Shaping a minibinder against ribonuclease H

The starting design is a 91-residue minibinder that lays its beta sheet and adjoining loops against a ribonuclease H from Metatheria.

Target: MSWKYPPNSYYYDCQSGSSGSQYGQPYQGSEICFTDPETVYIKGACKNNGREGAQGGIGTCWGPNHKFNTSSTFSGRQTNQSASLEAATKGIEQAKAQNKDKITVCTDNQLITQGMNEWIDKWKANDWKTSKNKDVVHKEQFAKLDSMTRDMNVEWKYVPAGSKVEGNTEARRLAKDATRRK

Starting design: MRVRLTAEVHDDGSILITSDDADDWLFIEREEEDGETWVTAELYDAGLKPNAPVESALREIAEAIMEALARRNGAEVERVDEDMLSVPLAR

Target residues are always marked as such, and all others belong to the binder. On one side of the interface, Y44, A46 and L48 meet a hydrophobic patch around target L111, W119 and W123. On the sheet, E29 and E42 hydrogen-bond to target N80 and Q81, while E33 and D34 form salt bridges with target R180 and K47. The loop holding D11 and D12 rests on target A161 and G162.

All structures and binding outcomes here are computed, and none has been measured. Each trial starts from the best design so far and is compared with it.

Q: In trial 1, does E29H/Y44F do anything to binding?

A: Yes, it weakens predicted binding and is dropped. F44 still sits in the hydrophobic patch, but lacks the hydroxyl that bonded to the backbone of target V137. H29 loses the hydrogen bond to target N80. Either loss could be responsible.

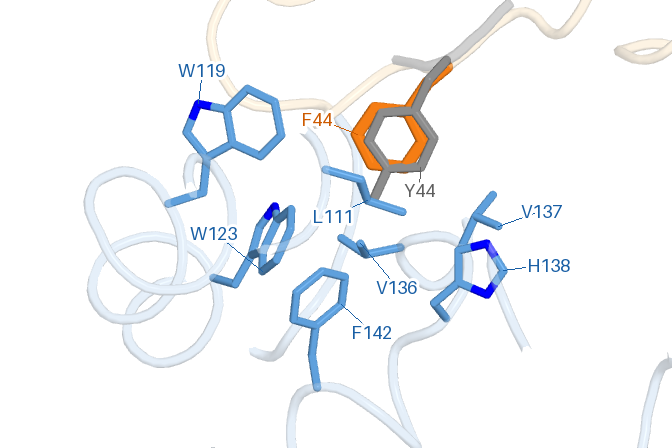
Y44F near target L111, W119 and V137, with the old side chain gray, the new one orange and target residues blue. Only one of the repeated predictions is pictured each time, with dashes for its possible hydrogen bonds; the description keeps to bonds found in a majority of the models.

Q: After E33G/E42F in trial 2, does the binder attach better?

A: No, it is predicted to attach far less well, so the starting design stays. The variant cannot be placed reliably, leaving its contacts unknown. The substitutions remove the carboxylates that engaged target R180 and Q81, and glycine may also loosen the strand.

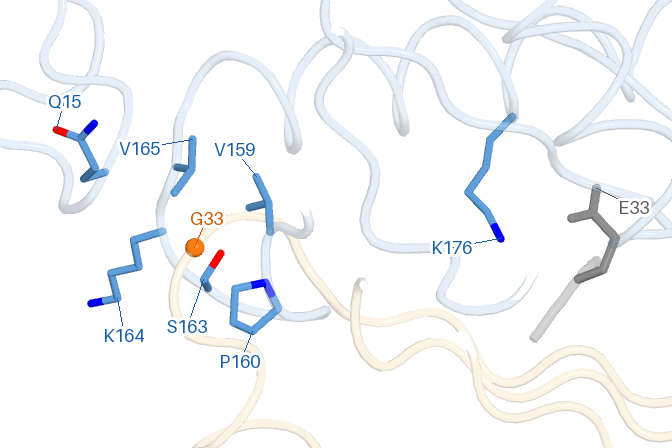
E33G, with the variant overlaid on the earlier pose, shown with target P160, S163 and K176.

Q: True or false: E33L/D34L/Y44F, in trial 3, strengthens binding.

A: False; predicted binding gets much weaker, and the set is discarded. Again no dependable bound structure emerges. Leucines cannot replace the salt bridges to target R180 and K47, and the Y44 hydroxyl is gone too, so lost polar interactions are a plausible cause.

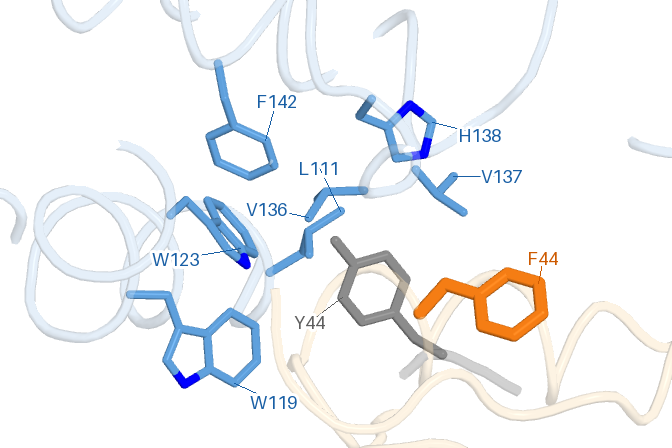
Y44F, with the variant overlaid on the earlier pose, among target W119, W123 and V137.

Q: Does E8F/D11P, in trial 4, affect binding at all?

A: Yes, it strengthens predicted binding, and both substitutions are kept. Where D11 touched only target G162, P11 lies against target P160, A161 and G162, and D12 gains a backbone-to-backbone hydrogen bond with target A161. Proline may hold the loop in a suitable shape. F8 gives up a hydrogen bond to target Q110 and finds no lasting partner, so its share is unclear.

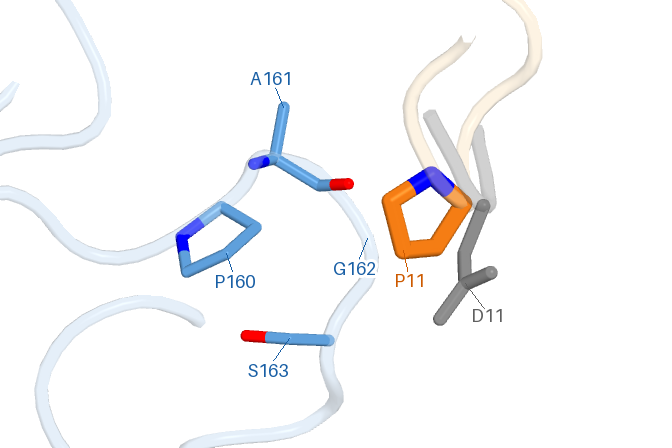
D11P beside target P160, A161, G162 and S163.

Q: Can you say whether the binder attaches better after H10A/W38Q in trial 5?

A: Yes, it is predicted to attach better, and this becomes the best design so far. A10 trades histidine's hydrogen bonds to target Q110 and Y158 for contact with target A161. W38 leaned on target R51, whereas Q38 fits against target N48 and N49 and bonds to the latter's backbone. The binder shifts, bringing F27 onto target L111 and the E32 backbone to target K176. Smaller side chains may permit this new seating.

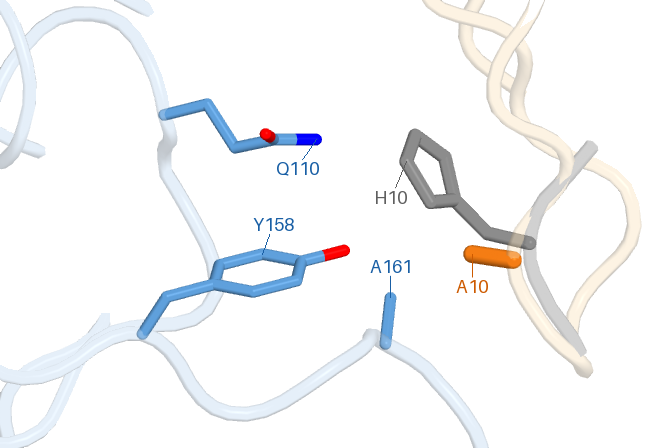
H10A with target Q110, Y158 and A161.

Q: True or false: in trial 6, D23E/Q38Y improves binding.

A: False; modelled binding weakens, and neither is kept. The longer E23 reaches target W119 and hydrogen-bonds to it. Y38, however, leaves target N48 and N49 for target R51, and the salt bridge from E33 to target R180 disappears. These losses seem to outweigh the gain.

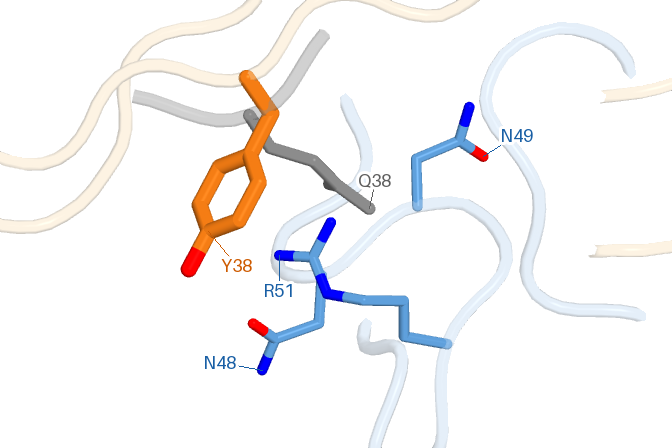
Q38Y with target N48, N49 and R51.

Q: Does T6R/Q38W/A46L change binding in trial 7?

A: Yes, it greatly weakens predicted binding and is set aside. R6 only grazes target W3, and W38 returns to target R51. L46 keeps alanine's contacts, but the binder moves and Y44 loses its hold on target W119 and the backbone of target V137. Extra bulk at position 38 or 46 may displace it.

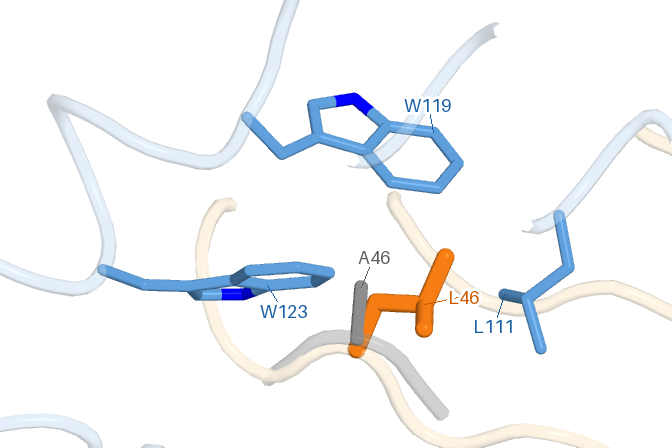
A46L against target L111, W119 and W123.

Q: With A10M/D12Q in trial 8, does the binder hold on better than before?

A: No, it is expected to hold less well, so A10 and D12 stay. Both touched target A161, and neither replacement does. M10 just brushes target Q110 and Y158. Q12 bonds to target R172 but gives up the backbone pairing, and E29 loses target N80. The earlier loop fit appears more useful than the new bond.

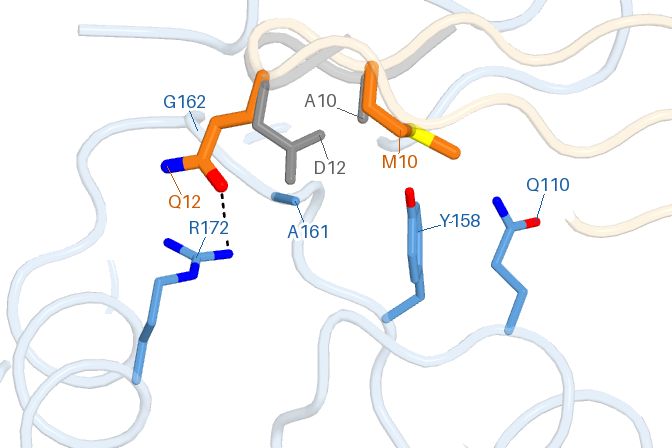
A10M/D12Q, with the old binder overlaid on the new pose, near target Q110, Y158, A161 and R172.

Q: True or false: G47S/P88N strengthens binding in trial 9.

A: False; computed binding gets weaker, and the pair is dropped. S47 touches target T130 and S131 but loses glycine's backbone bond to target S131, while neighbouring A46 loses its bond to target W123. Glycine may allow a loop shape that serine resists. A new hydrogen bond from N88 to target R51 does not rescue the design.

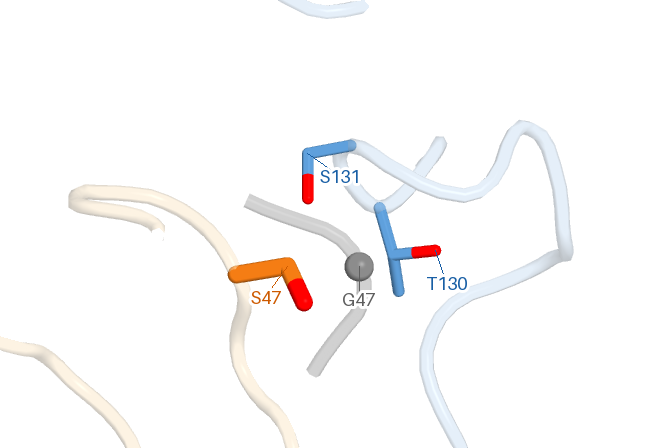
G47S beside target T130 and S131.

Q: In trial 10, does F27E/E29Y make any difference to binding?

A: Yes, predicted binding falls sharply, and both are rejected. E27 abandons the contact with target L111, a nonpolar partner ill suited to a charge. Y29 bonds to target N49 in place of target N80. The binder shifts, and W25 comes away from target Q110 and Q114.

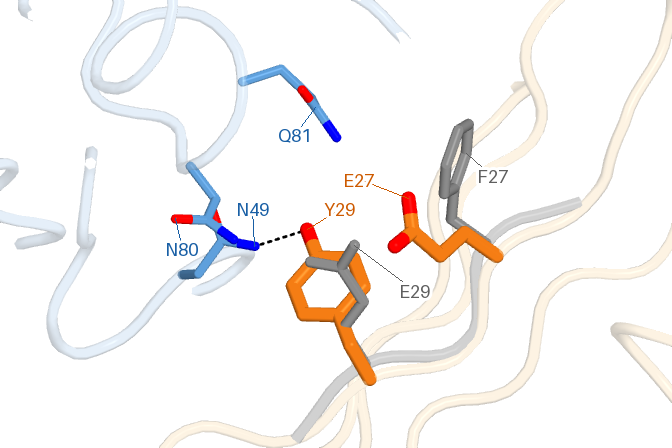
F27E/E29Y, with the old binder overlaid on the new pose, near target N49, N80 and Q81.

Q: Would you say the binder attaches better after Q38N/A46F in trial 11?

A: No, modelled attachment is far poorer, and neither carries forward. N38 preserves the bond to the backbone of target N49, and F46 adds contact with target L111. Yet the binder moves, Y44 loses target W119 and its bond to target V137, and G47 loses its bond to target S131. The resemblance to trial 7 suggests crowding at position 46.

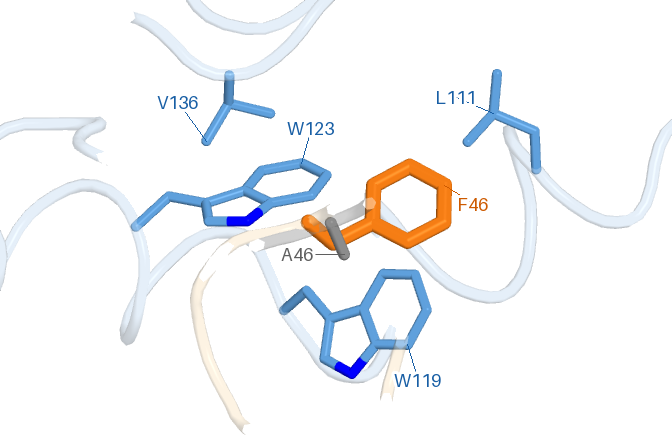
A46F among target L111, W119, W123 and V136.

Q: True or false: F27L/V80Y, in trial 12, tightens binding.

A: False; predicted binding weakens, so F27 and V80 remain. Y80 extends from target G50 to target R77 and T79. The smaller L27, though, loses target L111, and W25 moves onto that residue, leaving target Q110, Q114 and W119. Phenylalanine may fill this part of the interface better.

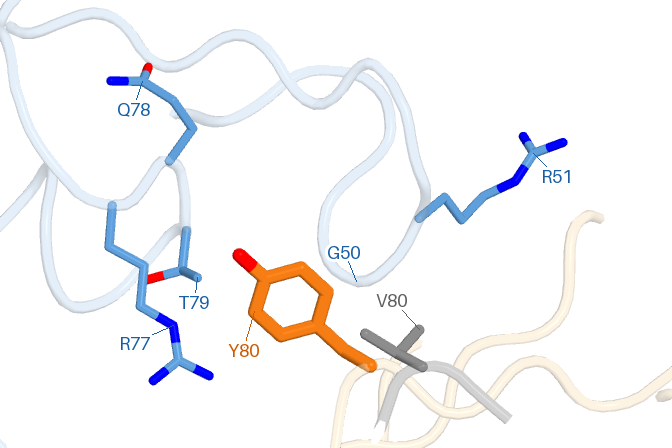
V80Y with target G50, R77 and T79.

Q: Does T18Y/W25R/E33Y do anything to binding in trial 13?

A: Yes, it strengthens predicted binding, and all three join the best design so far. Y33 gives up the salt bridge to target R180 but lies across target A45, C46, K47 and T179, bonding to the backbone of target C46. A ring with a polar tip seems well matched to this surface. R25 keeps contact with target Q114 and W119 and adds a hydrogen bond to the former, while E31 gains a salt bridge to target R172. Y18, like T18, has no stable partner. No one substitution can take the credit.

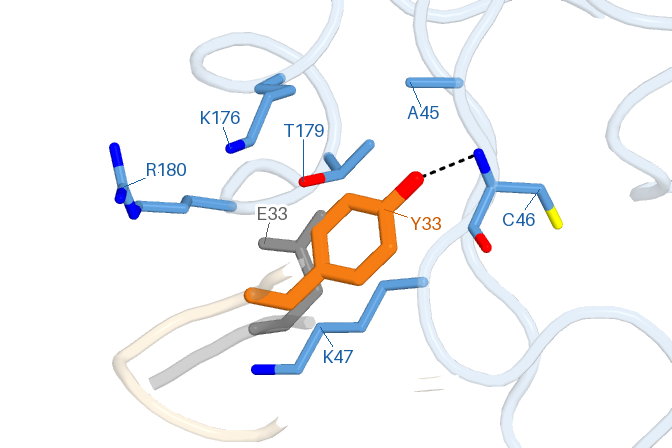
E33Y with target A45, C46, K47, T179 and R180.

Q: After A7G/E55R/S86A in trial 14, is the binder better attached?

A: No, it is predicted to attach about as before, and the set is not adopted. Position 7 stays out of contact, R55 loses the salt bridge to target K132, and A86 settles against target R51. That bridge may matter little, or gains such as a bond from T40 to target N49 may offset it.

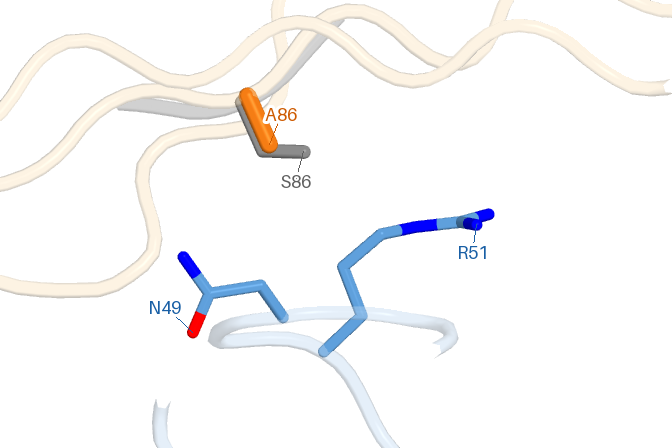
S86A beside target N49 and R51.

Q: True or false: in trial 15, Y33P/L48F/E78V strengthens binding.

A: False; computed binding is much weaker, and all are discarded. P33 covers less of the target than tyrosine and loses the bond to target C46, and proline may also distort the strand. The binder shifts, breaking the salt bridges from E31 to target R172 and K176. V78 cannot pair with the charge of target R51, while F48 keeps leucine's partners.

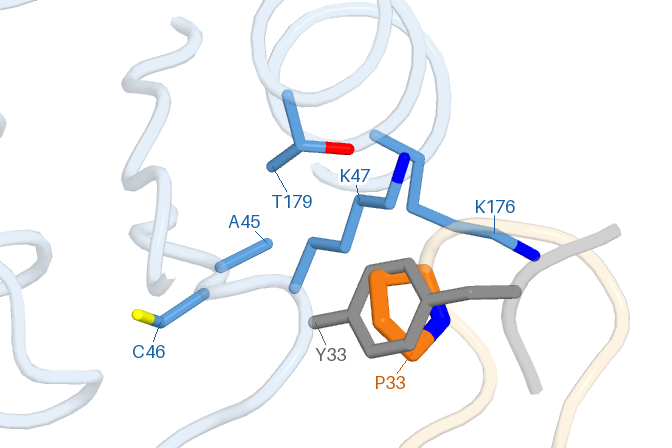
Y33P with target A45, C46, K47, K176 and T179.

Q: Does Y18E/I61R have any effect on binding in trial 16?

A: Not really, it is predicted to be neutral and is not kept. E18 makes a new hydrogen bond to target Q114, F8 loses target Y158, and position 61 remains without a partner. An added hydrogen bond need not help, perhaps because polar groups must shed water to form it.

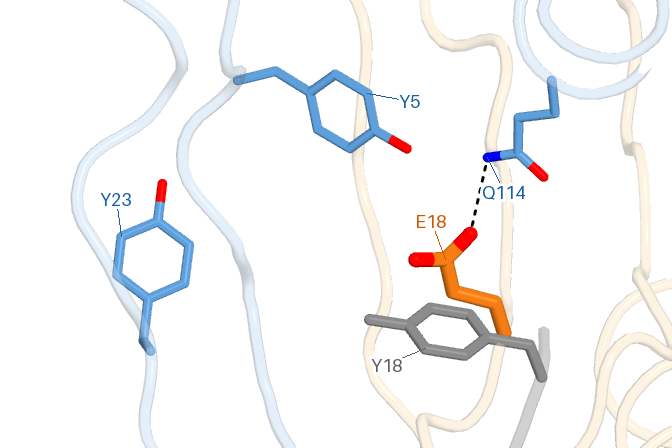
Y18E near target Y5, Y23 and Q114.

Q: Can you tell whether D34E/A46M, in trial 17, makes the binder attach better?

A: No, it is expected to attach less well, and the pair is dropped. D34 paired with target K47 and R180, but E34 holds only the lysine. M46 reaches target L111 yet loses the backbone bond to target W123. The binder shifts, as it did with other large residues at position 46.

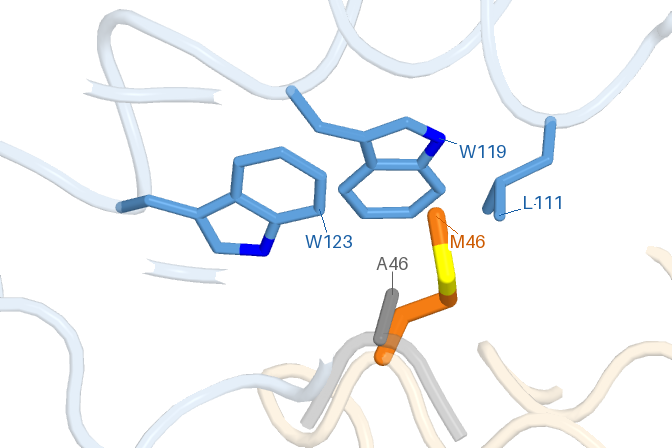
A46M against target L111, W119 and W123.

Q: True or false: A46S/P88T improves binding in trial 18.

A: False; predicted binding is essentially unchanged, and neither is adopted. S46 no longer nestles against target W123 but keeps its backbone bond there and its contact with target W119. T88 draws back from target R51. A small residue seems to be tolerated at position 46.

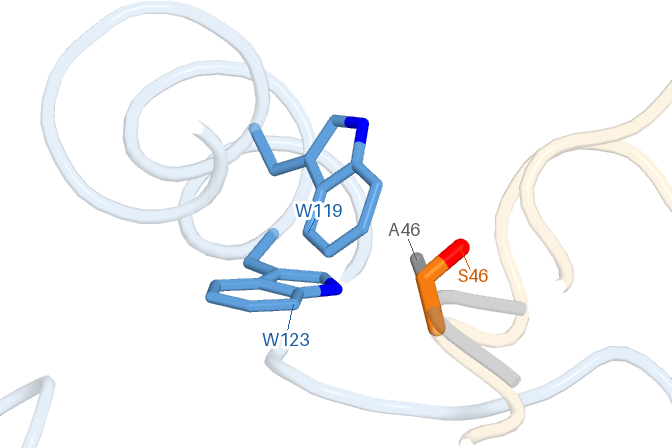
A46S beside target W119 and W123.

The best design overall comes from trial 13 and carries E8F/H10A/D11P/T18Y/W25R/E33Y/W38Q. It is predicted to bind far better than the start, with a confidently modelled interface.

Final design: MRVRLTAFVAPDGSILIYSDDADDRLFIEREEYDGETQVTAELYDAGLKPNAPVESALREIAEAIMEALARRNGAEVERVDEDMLSVPLAR

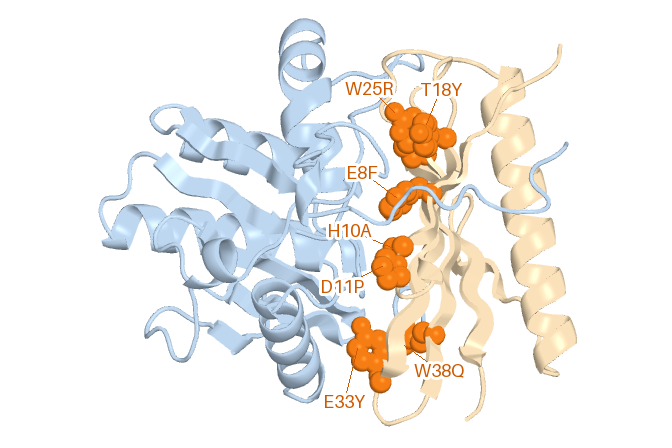
The final complex, with the target pale blue, the binder pale orange and side chains that differ from the start as orange spheres.

Because every trial combines substitutions, the preferences at single positions are inferences. At the patch formed by target L111, W119 and W123, the predictions favor an aromatic F27, a Y44 whose hydroxyl reaches the backbone of target V137, a small residue at 46 and glycine at 47, with L48 adding nonpolar contact. Against target P160 to S163, they favor a compact A10 and P11 beside the backbone bond of D12. Along target A45 to N49, they favor Y33 and Q38, which combine close fit with hydrogen bonds to the target backbone.

Polar partners complete the favored interface: R25 for target Q114, E29 and E42 for target N80 and Q81, and acidic residues at 31, 34 and 78 for the target's lysines and arginines. The predictions argue against bulk at 46, large aromatics at 38, glycine, leucine or proline at 33, and glutamate or leucine at 27. More broadly, they favor keeping the hydrogen bonds to the target's backbone over reaching for extra contact at their expense.